Researcher: A tyrosine in a loop of the target meets both the helix and the sheet of this 67-residue minibinder. The target is a chemotaxis phosphatase CheX-like domain-containing protein from Comamonadaceae.

Target sequence: MTVSQRARDSLDRMMIEGLRQSMAQQQPQAQIRTVPEVAQGSLTHMAVLSIASYSFRIIAALHFVHDARTREWIAGVTGQDEGELGPQQFIDAICEIGNMCCGAMNRELGAFHDCLGLSTPQILDIRSLPHMAQIGTDHLQHFEIDMLPGLPLYATMCARAYTPLDFHWRAPEVQEIAGELEFF

Starting binder: GEAERRELARRLLRKFREIFAADPRYRLIAFFAPAGDEFRAEIIDLEDYRFHTIEIRSREEAEEFLR

Backbone model:
């Protein structure tokens, strides 16, 4: 069982769009790209969510550390004050971002396949990251989200399929149809 | 049939979520139903950072698990 090349490419595009909608919606300068590995550096945790279907599933992980730079980013995304982002509020915000990212992917996948649903986020130690290849045997891709100079963020998406998975998807084009759909 | 399989999958998922919701060491990461009466749950071991798969390989195993 395999995930076709165009399905792999489509999953990557879905993940990038989900990351944009969840992490960088208010920051059009953000660059989101595929990378061959996560620069672990000071990362400590990952927020993990899954999208399950009957014959395949996708796992997405947002990697993070609770530090001043990351709190600044979260505050910008969510509109919260940095001073109000204690450990629990920080975790809640990361989970919400994960829910938004994976919710977007789940909706797009639903156009092609019956899905069982989206999991609630699980917070894992970053030491699980090297083991994700063992569960992403059909596709594993890392992503870098560069929102501000010197503050790269990272995510990983992986897939396993028990029947062939083949589809083509591209992000919707913005502005070209705004007049045709009042706002879609 | 297919409707029966989907319902069995939903019941199994609910059961796995219940089992691991309060577990101090293991968490449910993913669940899927590859084919026929086969089901898979993927879990993480919070103490060794590794992933594991629980396989349910038949309807009989699924029904035993749900008891």
């Amino acid at each position: 069982m395999t995930v076709s090349q165009r399905a792999r490419d489509s999953l990557d595009r879905m993940m990038i769009e989900g990351l944009r909608q969840s992490m960088a919606q208010q920051q059009p300068q953000a660059q989101i790209r595929t990378v061959p590995e996560v620069a672990q550096g000071s990362l400590t945790h990952m927020a993990v969510l899954s999208i399950a279907s009957y014959s395949f599933r996708i796992i997405a992980a947002l990697h993070f550390v609770h530090d001043a730079r990351t709190r600044e980013w979260i505050a910008g995304v969510t509109g919260q004050d940095e001073g109000e982002l204690g450990p629990q509020q920080f975790i809640d915000a990361i989970c919400e971002i994960g829910n938004m990212c994976c919710g977007a992917m789940n909706r797009e996948l639903g156009a092609f396949h019956d899905c069982l649903g989206l999991s609630t986020p699980q917070i894992l130690d970053i030491r699980s990251l090297p083991h994700m290849a063992q569960i992403g045997t059909d596709h594993l891709q890392h992503f870098e989200i560069d929102m501000l100079p010197g503050l790269p963020l990272y995510a990983t998406m992986c897939a396993r399929a028990y029947t062939p998975l083949d589809f083509h998807w591209r992000a919707p084009e913005v502005q070209e149809i705004a007049g045709e759909l009042e706002f879609f | 049939g297919e409707a029966e399989r989907r319902e069995l999958a939903r019941r199994l998922l609910r059961k796995f979520r219940e089992i691991f919701a309060a577990d101090p060491r293991y968490r449910l990461i993913a669940f899927f139903a590859p084919a026929g009466d086969e089901f898979r749950a993927e879990i993480i071991d919070l103490e060794d950072y590794r992933f594991h798969t629980i396989e349910i390989r038949s309807r009989e195993e699924a029904e035993e698990f749900l008891r």

How do they fit together?

Modeller: Every structure and binding effect here is a model's computation, and none is measured. That tyrosine is Tyr54. The binder's first strand crosses the target's Ser50, Arg57 and Ile59, while its third lies against the target's helical residues from Arg127 to Ile135.

Researcher: What does I44T+D48H do to the binder?

Modeller: It scores about level with the start, which stays. On the second strand, Thr44 touches the target's Leu124 as isoleucine does. Loop residue Asp48 only grazes the target's His131, and His48 finds no lasting partner.

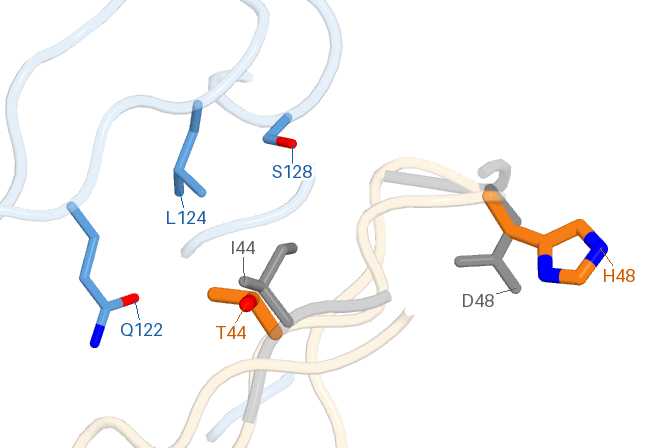
I44T+D48H near the target's Gln122, Leu124 and Ser128, with old side chains gray, new ones orange and target residues blue. In every panel, a dashed line is a polar contact in that particular model; some don't hold up in repeat predictions, and the text doesn't count them.

Researcher: And A35P+I44V?

Modeller: Computed binding goes up, making this the best design so far, and both mutations carry forward. Pro35 reaches the target's Thr163 from a loop position where alanine has no stable contact, and Val44 still meets the target's Leu124. Proline may also stiffen the loop, but the pair shares the credit.

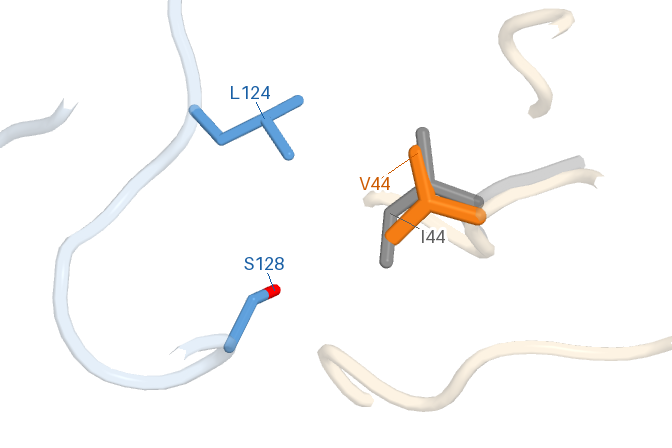
I44V beside the target's Leu124 and Ser128.

Researcher: What about A30Q+E42D?

Modeller: It is a poorer predicted binder than the best design so far. On the first strand, Ala30 rests against the target's Arg57 and Ile59. Gln30 gives up Ile59, reaching Ser50 and hydrogen bonding to the target's Ile51 backbone. Binder Ala33 loses its backbone bond to the target's Tyr54, while Asp42 preserves the salt bridge to Arg57.

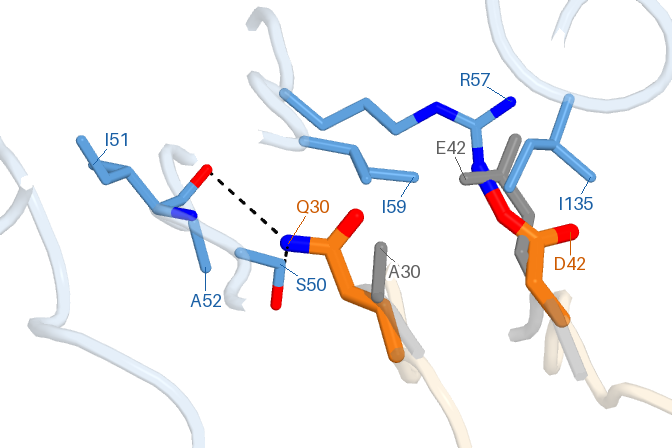
A30Q+E42D among the target's Ser50, Ile51, Arg57, Ile59 and Ile135.

Researcher: And E42D alone?

Modeller: Computed binding hardly moves, so Glu42 stays. Either acid on the second strand pairs with the target's Arg57, and aspartate also touches its Ile135. That points to Gln30 as the likelier cause of the previous drop.

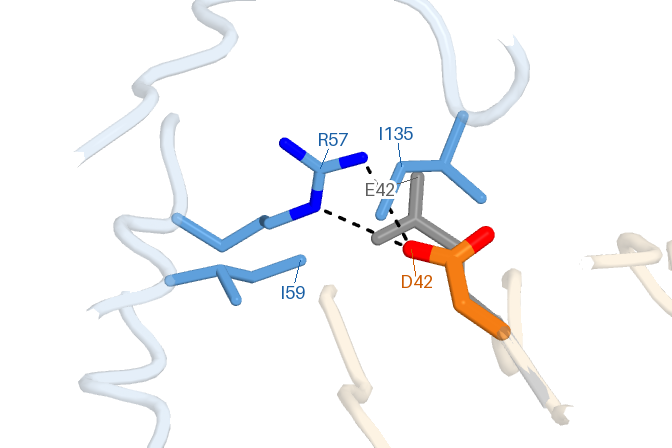
E42D with the target's Arg57, Ile59 and Ile135.

Researcher: How does R6A+A30Q fare?

Modeller: It scores below the best design so far. Arg6, on the binder's helix, lies against the target's Tyr54 and forms a salt bridge with Asp114. Alanine loses the bridge and only brushes the tyrosine. Gln30 again leaves the target's Ile59 for the Ile51 backbone. This design cannot separate the two effects.

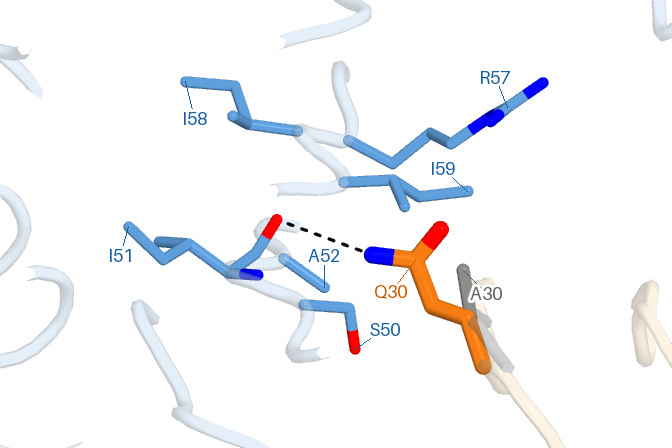
A30Q amid the target's Ser50, Ile51, Ala52, Arg57 and Ile59.

Researcher: What happens with P34E+L46Y?

Modeller: The design is far less likely to bind, by the model. Both sit in binder loops. Glu34 adds a hydrogen bond to proline's contact with the target's Tyr162, and Tyr46 settles against the target's Leu124, which leucine scarcely reaches. Yet the pose shifts, and binder Arg6 loses Tyr54 and Asp114. Removing proline may loosen the loop, though either mutation could be responsible.

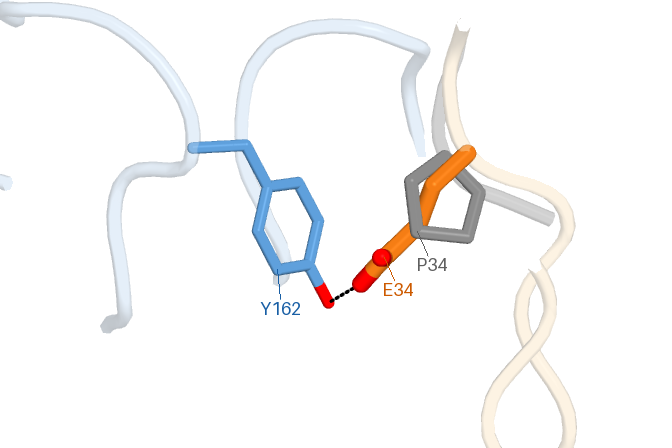
P34E beside the target's Tyr162, with the old binder laid onto the new pose.

Researcher: And A33F+Y49N?

Modeller: Computed binding is essentially unchanged, and neither is kept. In the loop, Phe33 trades alanine's backbone bond to the target's Tyr54 for contact with Leu116, still touching the tyrosine. On the third strand, Asn49 lacks Tyr49's contact with the target's Asp125 and its hydrogen bond to Arg127, but retains the backbone bond with Ser128. A gain could be masking a loss.

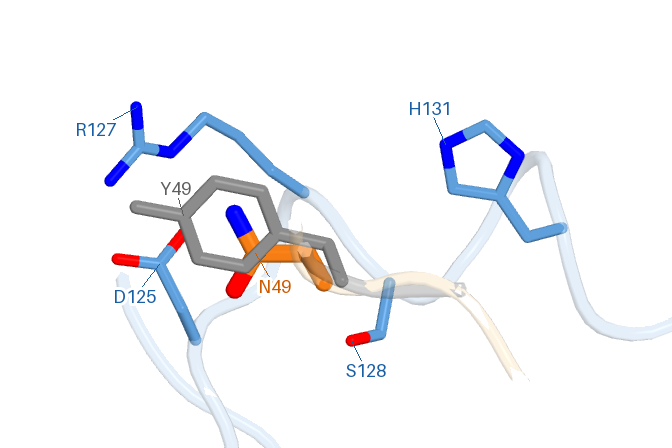
Y49N near the target's Asp125, Arg127, Ser128 and His131.

Researcher: What does R40K+L46P give?

Modeller: A poorer predicted binder. Arg40, on the second strand, hydrogen bonds to the target's Tyr162 despite sitting near the like-charged Arg160. Lysine touches Tyr162 without that bond. Pro46 loses leucine's faint contact with the target's Leu124 and may strain its loop. The cost could come from either.

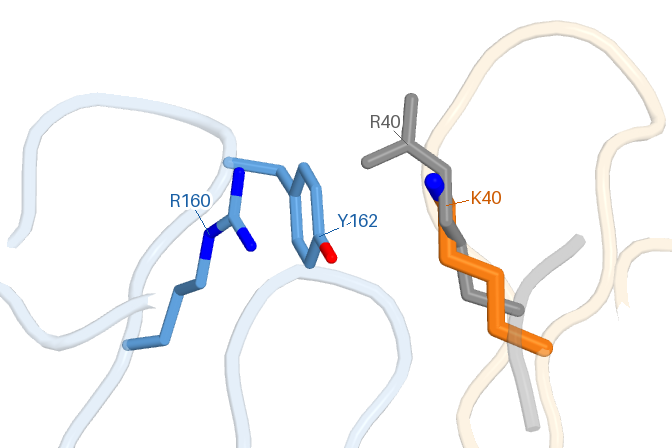
R40K with the target's Arg160 and Tyr162.

Researcher: How about R6A+D37P?

Modeller: It scores roughly even with the best design so far, which stands. Loop position 37 has no regular target contact as aspartate or proline. Ala6 again forfeits the bridge to the target's Asp114, so that bridge appears dispensable unless proline compensates.

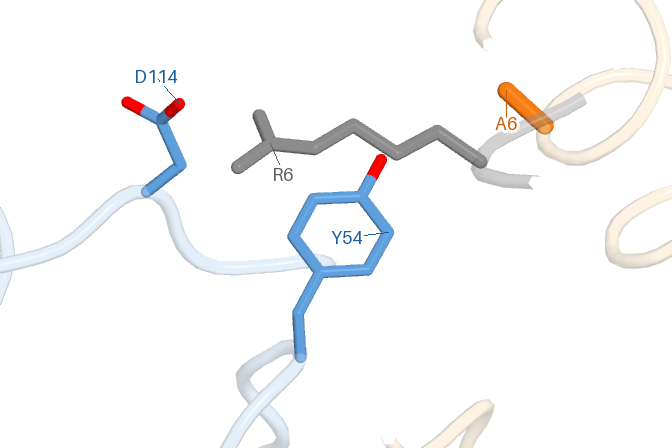
R6A beside the target's Tyr54 and Asp114.

Researcher: And R5I?

Modeller: Computed binding holds steady, and Arg5 remains. This helix residue just skims the target's Tyr54, and isoleucine makes no consistent contact, so there seems little to lose.

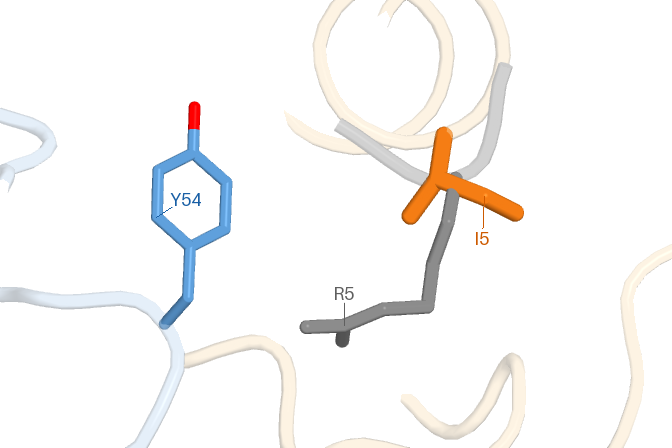
R5I near the target's Tyr54.

Researcher: What about R6A+V44I?

Modeller: Computed binding goes down. Ala6 sheds the same contacts as before, and Ile44 meets the target's Leu124 just as valine does. Since R6A is tolerated alongside D37P, the smaller valine may suit position 44 better, although the contacts do not show why.

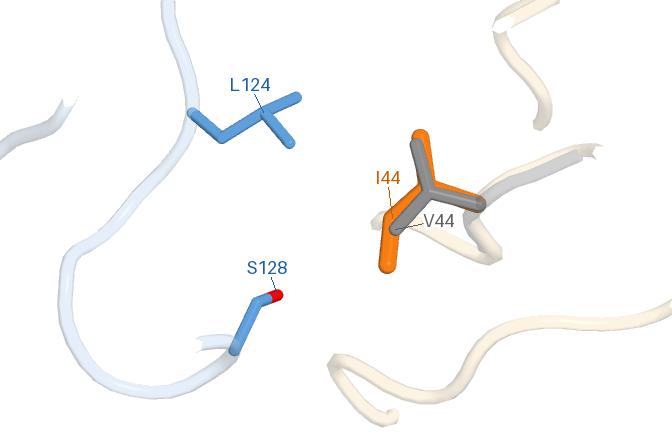
V44I beside the target's Leu124 and Ser128.

Researcher: What comes of Y49I?

Modeller: It scores far below the best design so far. Ile49 loses tyrosine's contact with the target's Asp125 and the hydrogen bond to Arg127, and its backbone bond moves from Ser128 to His131. Asparagine keeps the Ser128 bond, so the branched, nonpolar isoleucine may seat this strand poorly against the target's helix.

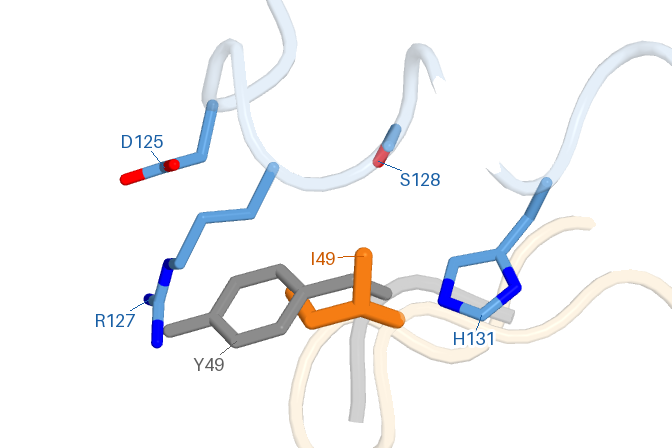
Y49I among the target's Asp125, Arg127, Ser128 and His131.

Researcher: And R6A+A30D?

Modeller: This is a much poorer predicted binder. Ala6 has no lasting target contact. Asp30 gains a hydrogen bond to the target's Ser50 and a salt bridge to Arg57, but loses Ile59. Those bonds may not repay the cost of squeezing a larger, charged group into alanine's place, though R6A could contribute.

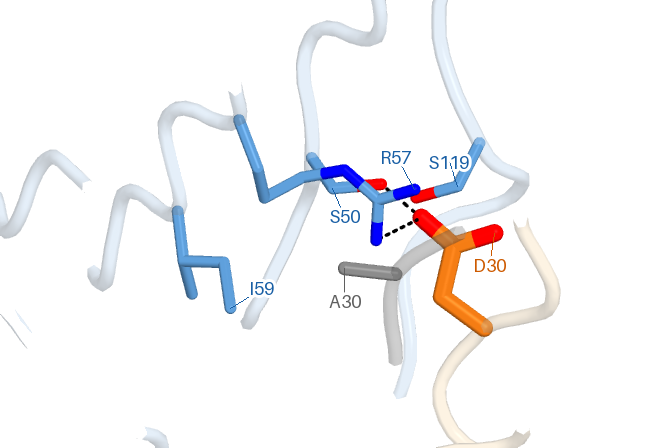
A30D with the target's Ser50, Arg57, Ile59 and Ser119.

Researcher: How does R6H+E42Q compare?

Modeller: It is about as likely to bind, by the model, and is not carried forward. His6 stays against the target's Tyr54 without bridging to Asp114. Gln42 replaces the salt bridge to the target's Arg57 with a hydrogen bond, and also bonds to the Ile135 backbone. Neutral polar groups seem adequate here.

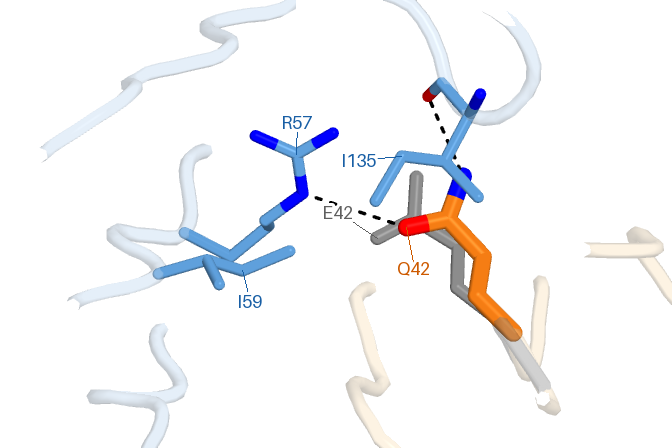
E42Q near the target's Arg57, Ile59 and Ile135.

Researcher: What does F32A do?

Modeller: Computed binding goes up, and this becomes the best design so far. Phe32, on the first strand, touches the target's Phe56, Arg57, Arg160 and Tyr162, while alanine keeps only Arg57 and Tyr162. Binder Ala33 gains a backbone bond to the target's Ser53, and binder Ala9 reaches Leu116, though Arg40 loses its hydrogen bond to Tyr162. Removing the ring plausibly lets the backbone settle closer.

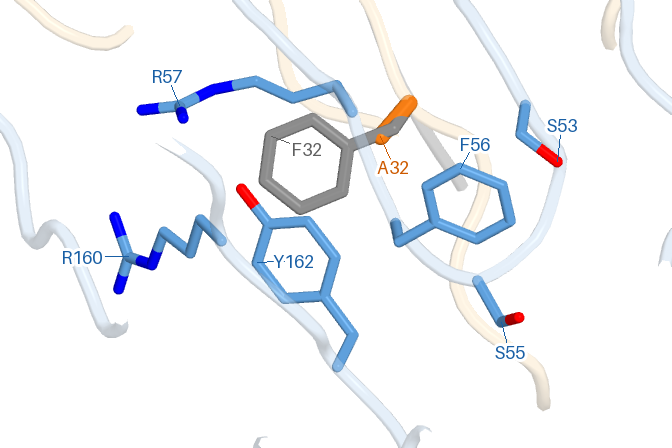
F32A among the target's Ser53, Phe56, Arg57, Arg160 and Tyr162.

Researcher: And A30Q on that design?

Modeller: It is far less likely to bind, by the model. Gln30 retains the target's Arg57 and Ile59 and adds Ser50, but binder Ala32 loses Arg57, and the new contacts with Ser53 and Leu116 made by Ala33 and Ala9 disappear. Ile59 is retained this time, so the common problem at position 30 is probably bulk that displaces the strand.

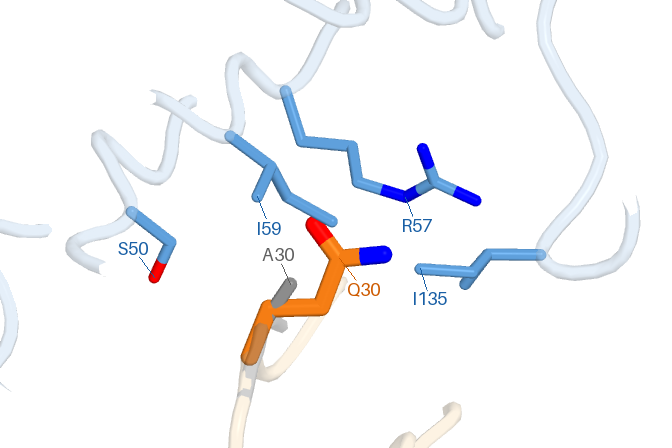
A30Q with the target's Ser50, Arg57, Ile59 and Ile135.

Researcher: Which design is best overall?

Modeller: The one carrying F32A+A35P+I44V. It scores far above the start, with a confidently predicted interface.

Its sequence: GEAERRELARRLLRKFREIFAADPRYRLIAFAAPPGDEFRAEIVDLEDYRFHTIEIRSREEAEEFLR

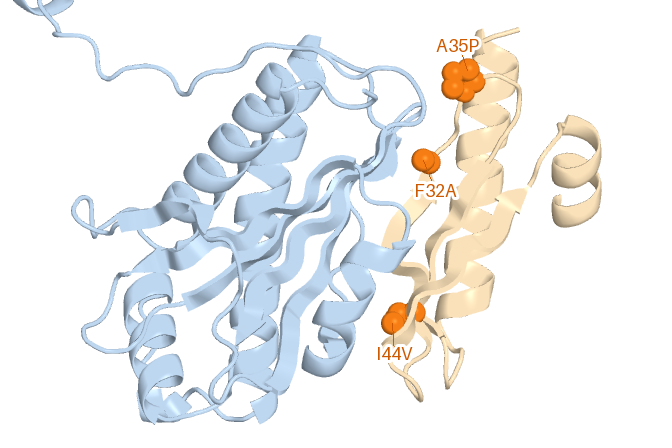
The whole final complex, with the target pale blue, the binder pale orange and side chains that differ from the start as orange spheres.

Researcher: What does this target want from a binder?

Modeller: The predictions favor a close-lying first strand, with small side chains at binder positions 30 and 32 facing the target's Arg57. Backbone hydrogen bonds run from binder Ile29 to Ser50, and from Ala33 to Ser53 and Tyr54. The best design also sets Pro34 and Pro35 against the target's Tyr162 and Thr163, Arg40 against Tyr162 and Val44 against Leu124, although these are changed only in pairs.

Along the target's helix, the predictions favor tyrosine at binder position 49, with asparagine possibly tolerated. Binder Phe51, never varied, covers the target's His131, Met132 and Ile135. Position 42 accepts an acid or, apparently, glutamine opposite Arg57, and position 6 seems not to need its charge.

The predictions disfavor glutamine and probably aspartate at 30, a bulky ring at 32, isoleucine at 49, and the loop-altering pairs P34E+L46Y and R40K+L46P. At this site, a close backbone fit appears to matter more than extra side-chain contacts.